# A nanobody against a Legionellaceae endospore appendages core domain-containing protein

The binder covers a surface made mostly of β-strands, where charged and polar side chains lie among hydrophobic ones. The target is an endospore appendages core domain-containing protein from Legionellaceae, possibly just one domain of it, and the binder is a 113-residue nanobody.

Target sequence: MMKQLNILFLTISMLFTAHQAQAMNLDLAPKGDKVLTNNTMWTIHATCHIHASSAKKTIKIHGVKNNSQVNGKSLNAGQTTSMTVYAEKTVQVTAEPGAQVSIMNLSNEAVQAVCST

Starting nanobody: DVQLQASGGGSVQAGGSLRLSCVASQNIFEAVTMGWYRQVPGSQRERVALIFLSNPIYAGSVEGRFTISRDNAKNSIYLQMNNLKPEDSAVYYCRAQFIPPYWGQGTQVTVSS

Computed backbone of the complex, before any changes:
Amino acid sequence: MMKQLNILFLTISMLFTAHQAQAMNLDLAPKGDKVLTNNTMWTIHATCHIHASSAKKTIKIHGVKNNSQVNGKSLNAGQTTSMTVYAEKTVQVTAEPGAQVSIMNLSNEAVQAVCST
Amino acid sequence: DVQLQASGGGSVQAGGSLRLSCVASQNIFEAVTMGWYRQVPGSQRERVALIFLSNPIYAGSVEGRFTISRDNAKNSIYLQMNNLKPEDSAVYYCRAQFIPPYWGQGTQVTVSS
């Protein structure tokens, strides 16, 4: 029974590892929330492939620290945006060093994203 | 570190009401999501109610009966529980979503039929 969420695992995936593409899995439970932070010293540019059912699902994202972009739309500290995800949608993400966002899955279904730089 | 202190649990008869409080040792306005979870022995903690900024989100089993509220000036969140049922009996934990999330120690709610 090894169900502990390993936050250190996420941090290791974000560590400075020059010259290698890195993939990150983001699992959002139904009505679940997460906080994500760019703990590196450089801007992250990532492409996230959404894995979800074909039903439209609403995700809210709130900028907590520094600046991020989602599909080219700025998400500065204090700003909130919503987006609709479904099926195999692709999302482009840019996150400055220290950028932090809070994400809320408003749907009753899980949403997974696999992000790579 | 943020410390969360949950209180307001107790024993009530079915149909009764309780109000839970959770006071944080530091400013909670930095936690975008706050919430209440509950746990019975032998089960995982389950989500009861979250508040995302000012927007409440409820588990289906408590919607219409429970109300979550947030007072950033008092560093507190609350859970008003009405029309309580025996299946609501559990230890209730408050949670602040930082990295890692912070949990209170819990407060026991017991609803007798």

Residues are numbered sequentially along each chain, with no antibody numbering scheme. All structures and binding effects here are model predictions, so experiments could show something different. Each design is compared with its parent, the best design up to that point, and mutations always refer to the binder.

## CDR2 against the strands

The first design is T33S/F52W/L53V. T33 in CDR1 rests against target D33, while in CDR2, F52 lies on target K60, S102 and M104, and L53 on target H62. The combination is expected to help greatly and becomes the parent.

W52 keeps the phenylalanine's partners, spreads onto target D33, I61, H62, T80 and I103, and hydrogen-bonds to S102. V53 stays on target H62, and S33 only grazes target D33. Framework R47 takes over the salt bridge to target D33 from binder R95 and hydrogen-bonds to the target's K31 backbone. Binder V32 trades target H62 for V64. Tryptophan's broad ring and donor NH plausibly suit this mixed surface, though this design cannot apportion the credit.

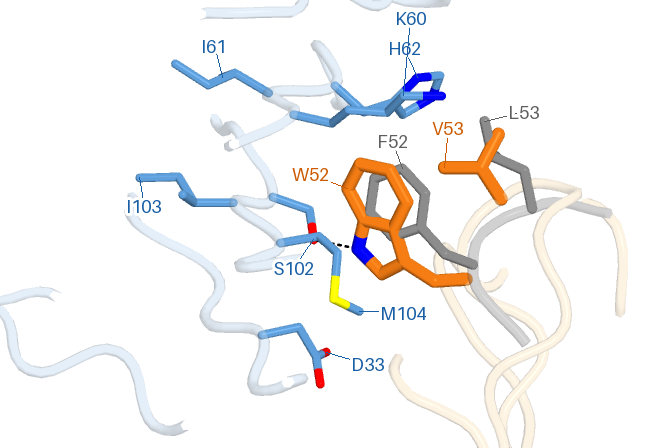
F52W and L53V beside target D33, K60, H62, S102 and M104, with old side chains gray, new ones orange and target residues blue. The close-ups each come from a single predicted structure, whose polar contacts are dashed; some don't hold up in repeat predictions, and the text doesn't count them.

S54G/I57V/P100T changes I57, which lies against target K31 and M104, and two residues with no lasting target contact. It is expected to hurt, so the parent stays. V57 keeps the same partners, and G54 and T100 find none. The contacts do not explain the loss, though adding glycine and removing proline may loosen the loops.

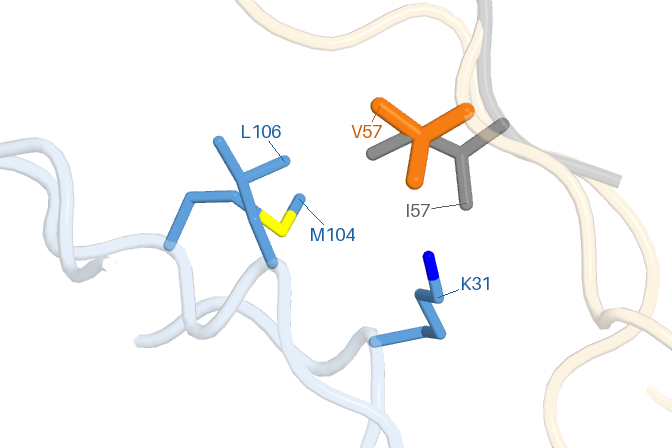
I57V with target K31, M104 and L106.

V53L restores the starting leucine where valine touches target H62. This is expected to hurt badly and is dropped. Leucine still reaches H62 and binder S33 gains a hydrogen bond to target D33, but binder V32 loses target V64. The shorter, β-branched valine probably fits better beside W52, and may account for part of the first design's gain.

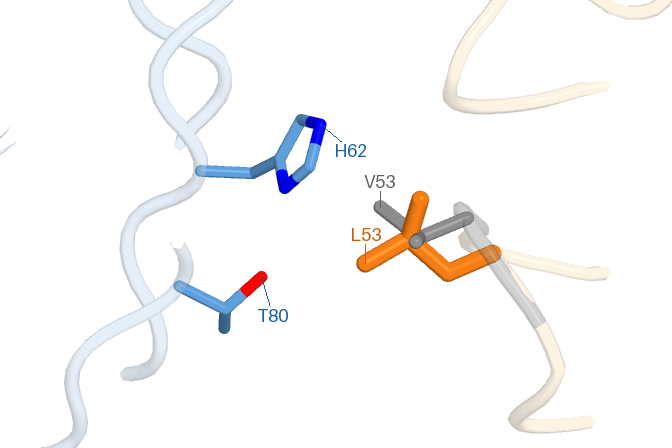
V53L with target H62 and T80.

L50Y puts an aromatic ring in place of a CDR2 leucine that only brushes target D33 and M104. A large loss in binding is expected, and leucine stays. Tyrosine does pack against target M104 and hydrogen-bond to the K31 backbone. New contacts need not mean a better fit, and the ring may disturb the packing around it.

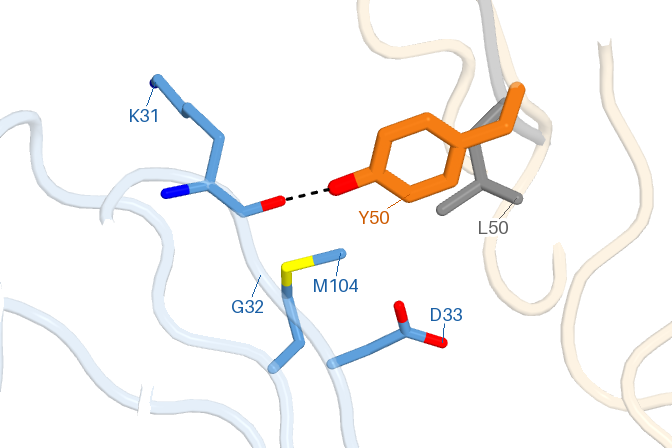
L50Y with target K31, G32, D33 and M104.

## CDR3, CDR1 and the neighboring CDR2

In CDR3, I99S replaces an isoleucine that sits against target V35 and Q100. The mutation is expected to hurt and is not kept. Serine makes only glancing contact with target V35, T37 and Q100, and binder R47 loses its salt bridge. A small polar side chain probably covers this partly hydrophobic patch poorly.

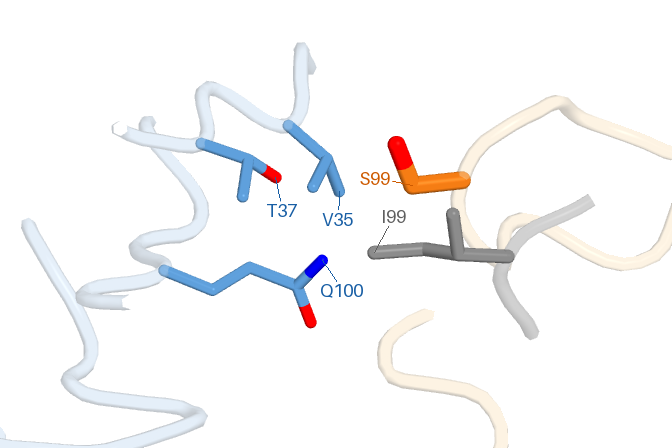
I99S with target V35, T37 and Q100.

V32S/W52G/P100K touches all three CDRs. V32 contacts target V64 and S102, W52 spans the strands around H62 and M104, and P100 has no steady partner. Together the mutations are expected to hurt severely, leaving the parent in place. No reliable bound arrangement emerges. Removing the tryptophan ring is the likeliest cause, but the other mutations may contribute.

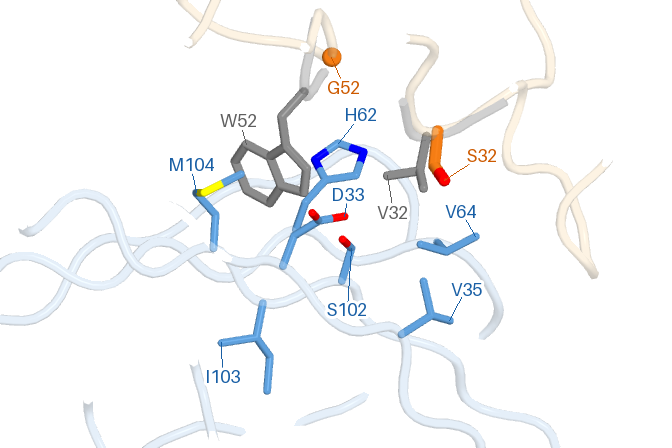
W52G and V32S laid onto the parent's pose, near target V35, H62, V64, S102 and M104.

## Along the CDR2 strands and turn

P56I replaces a proline that makes no steady contact with the target. It is expected to help and is carried forward. Isoleucine has no regular target partner either, but its neighbor N55 now hydrogen-bonds to target K60. Lifting proline's backbone constraint may let the loop settle closer to that lysine.

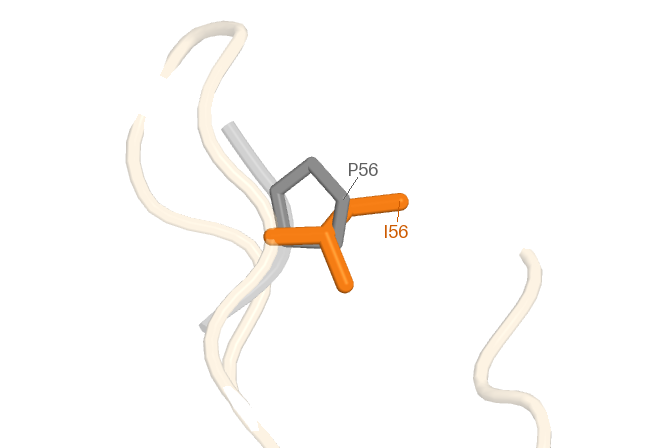
P56I, with no target residue close enough to draw.

L50W tries a larger ring at the leucine that skims target D33 and M104. It is expected to hurt a great deal and is set aside. The complex cannot be modelled with confidence, which suggests that tryptophan does not fit here.

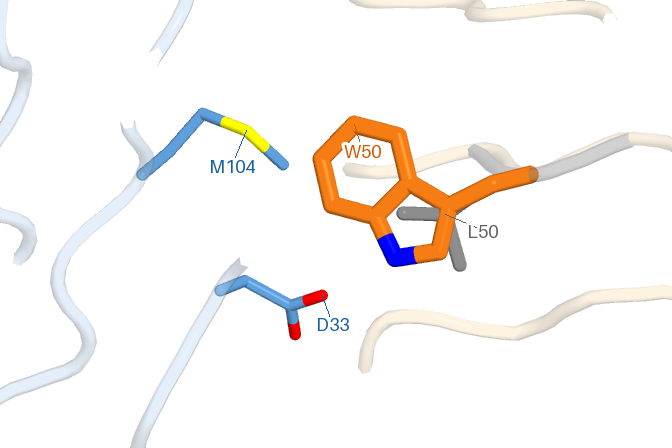
L50W laid onto the parent's pose, with target D33 and M104.

L50T/W52R/I99M alters that same leucine, the tryptophan over target H62, S102 and M104, and the isoleucine on target V35 and Q100. The parent is retained, as these changes are expected to hurt heavily. The binder's placement becomes uncertain. Arginine may be a poor substitute for a flat ring beside the positive target K60, although its effect is not isolated.

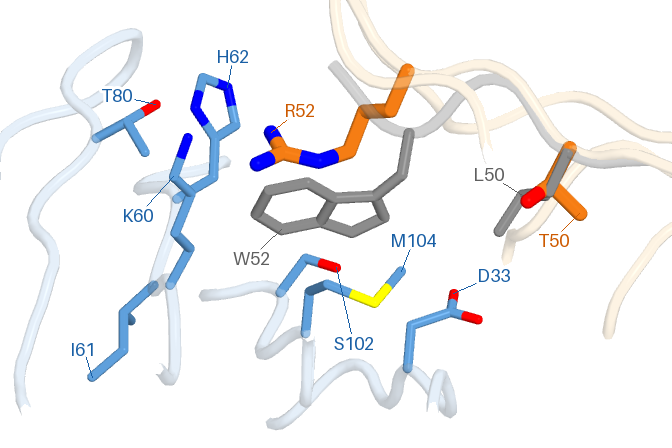
W52R and L50T laid onto the parent's pose, near target D33, K60, H62, S102 and M104.

L50I/W52V/I57F keeps all three positions hydrophobic: L50 at the edge of target D33 and M104, W52 across the strands, and I57 on target K31 and M104. This set is expected to hurt sharply and is discarded. No dependable pose is found, so hydrophobicity alone seems insufficient without the right shapes.

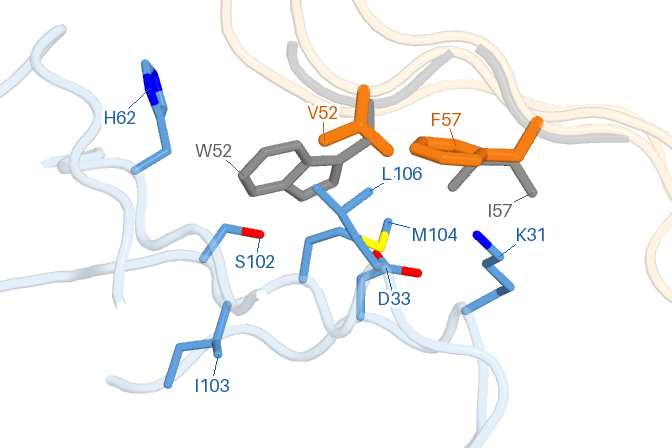
W52V and I57F laid onto the parent's pose, near target K31, H62, S102, M104 and L106.

L50I alone swaps leucine for its isomer, at the position lightly touching target D33 and M104. Even this is expected to hurt badly, and the parent stays. Isoleucine makes the same faint contacts, so they offer no explanation. Taken with tyrosine and tryptophan, the result suggests that leucine's particular shape supports the binder's own packing. This mutation could also account for much of the preceding design's loss.

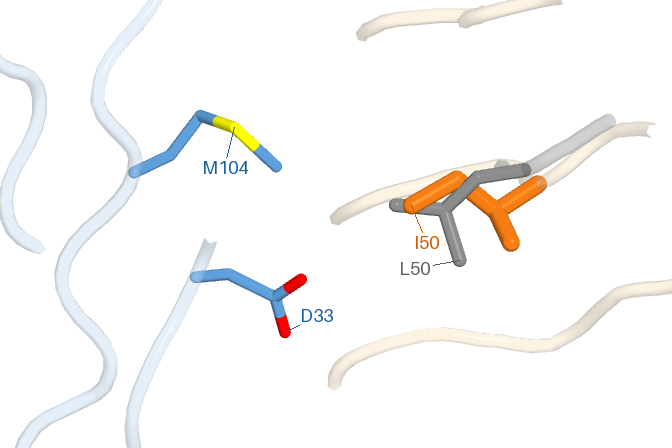
L50I with target D33 and M104.

L50H/V53A/I99N changes the leucine near target D33 and M104, the valine on H62, and the isoleucine on V35 and Q100. These mutations are expected to hurt greatly, and none is kept. The model gives no trustworthy placement. Each position is sensitive when mutated alone, so any of them could be responsible.

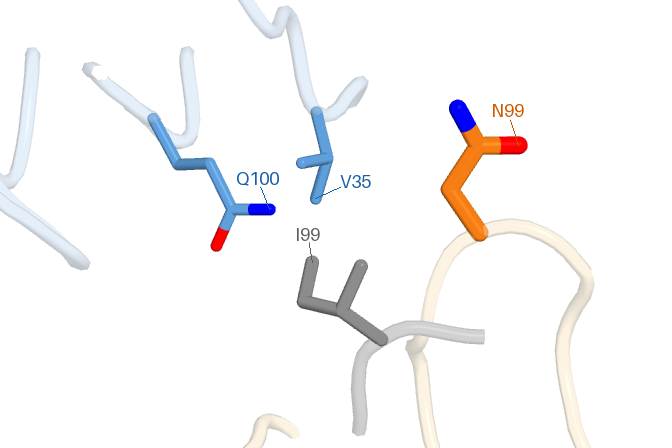
I99N laid onto the parent's pose, with target V35 and Q100.

## CDR3 near target V35 and Q100

I99V trims one carbon from the side chain resting on target V35 and Q100. It is expected to make little difference, and the parent keeps isoleucine. Valine holds target Q100 but loses V35, while binder N55 picks up target L106. Compared with serine, a branched hydrophobic side chain appears adequate even when slightly shorter.

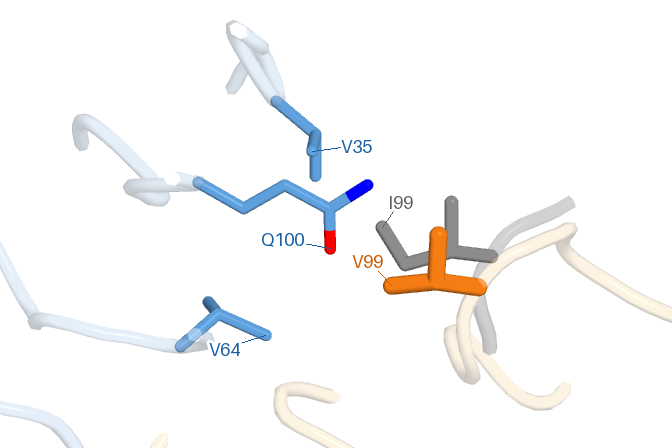
I99V with target V35, V64 and Q100.

P101A replaces a CDR3 proline with no lasting target contact. The change is expected to help, and this design becomes the parent. Alanine forms no steady contact itself, but binder I99 now reaches target V64 as well. As at position 56, removing a proline may let a nearby residue seat better.

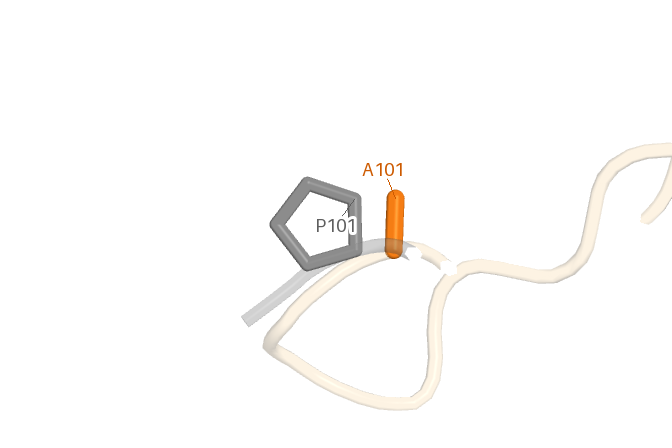
P101A, with no target residue near enough to draw.

I99Y enlarges the residue that now touches target V35, V64 and Q100. It is expected to hurt substantially, so isoleucine remains. Tyrosine keeps both target valines but loses Q100, and binder Q97 comes away from target V35. The ring is probably too bulky for CDR3 to sit as before.

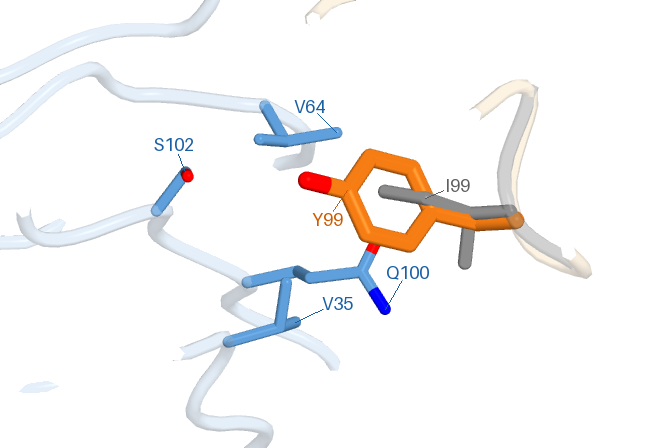
I99Y with target V35, V64, Q100 and S102, the parent binder laid onto the new pose.

## The edge near target K60 and M104

N55R replaces the asparagine that hydrogen-bonds to target K60. This is expected to hurt severely and is not adopted. No confident model of the complex results. A likely reason is that arginine cannot accept the lysine's hydrogen bond and brings a like charge near it.

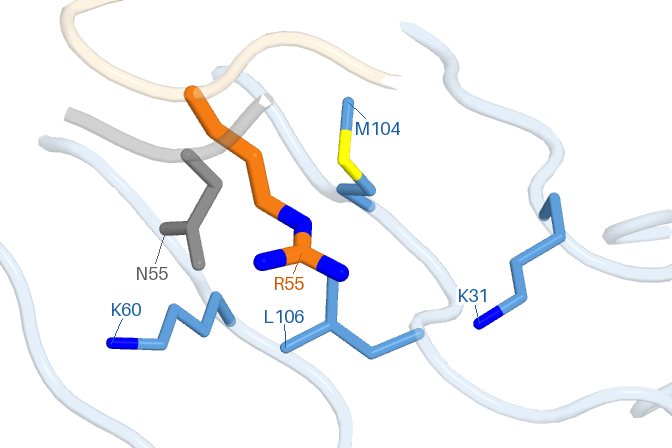
N55R with target K31, K60, M104 and L106.

I57V/F98L/I99V shrinks I57, which lies on target K31 and M104, F98, which has no steady partner, and I99, which touches target V35, V64 and Q100. The combination is expected to hurt a lot, and the parent stands. V57 keeps its partners, L98 has none, and V99 retains only Q100, although binder V32 gains target V64. I99V was about neutral before P101A, so it may cost more in this parent, or the other mutations may be responsible.

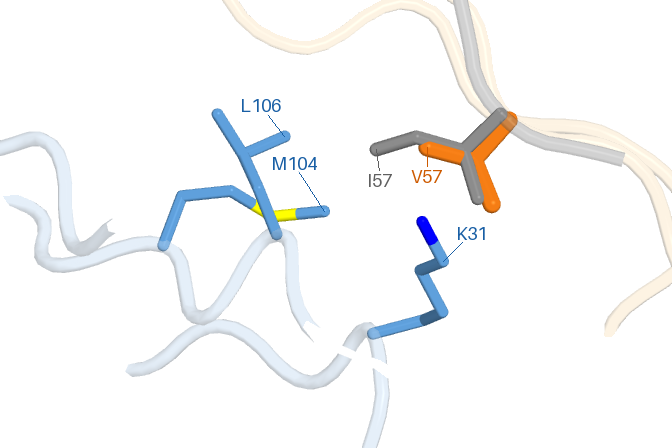
I57V with target K31, M104 and L106.

## The whole interface

The best design is T33S/F52W/L53V/P56I/P101A. It is predicted to bind far better than the starting nanobody, with a confidently modelled interface.

Final nanobody: DVQLQASGGGSVQAGGSLRLSCVASQNIFEAVSMGWYRQVPGSQRERVALIWVSNIIYAGSVEGRFTISRDNAKNSIYLQMNNLKPEDSAVYYCRAQFIPAYWGQGTQVTVSS

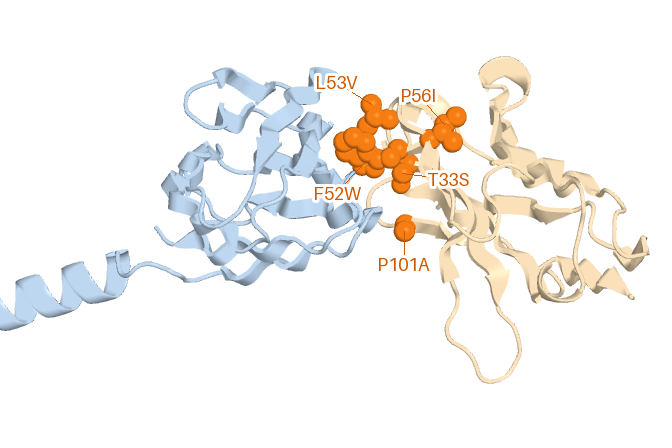
The final complex, with the target pale blue, the binder pale orange and side chains that differ from the start as orange spheres.

The predictions favor an interface centered on binder W52, whose broad ring covers target D33, K60, H62, S102, I103 and M104 and hydrogen-bonds to S102. Every design that replaces it fares much worse, though always with other mutations present. Beside it, they favor valine over leucine at 53 against target H62, and a neutral hydrogen-bond acceptor, N55, facing target K60.

Binder I57 covers target K31 and M104, and R47 supplies a positive charge for target D33. Binder V32 rests on target S102 and Q97 on target V35. The patch formed by target V35, V64 and Q100 suits a medium-sized, branched hydrophobic residue at 99, with isoleucine the safest choice.

Away from the closest contacts, the predictions favor keeping leucine at 50 and replacing the prolines at 56 and 101 with isoleucine and alanine. They argue against aromatic rings or even isoleucine at 50, arginine at 55, and serine or tyrosine at 99.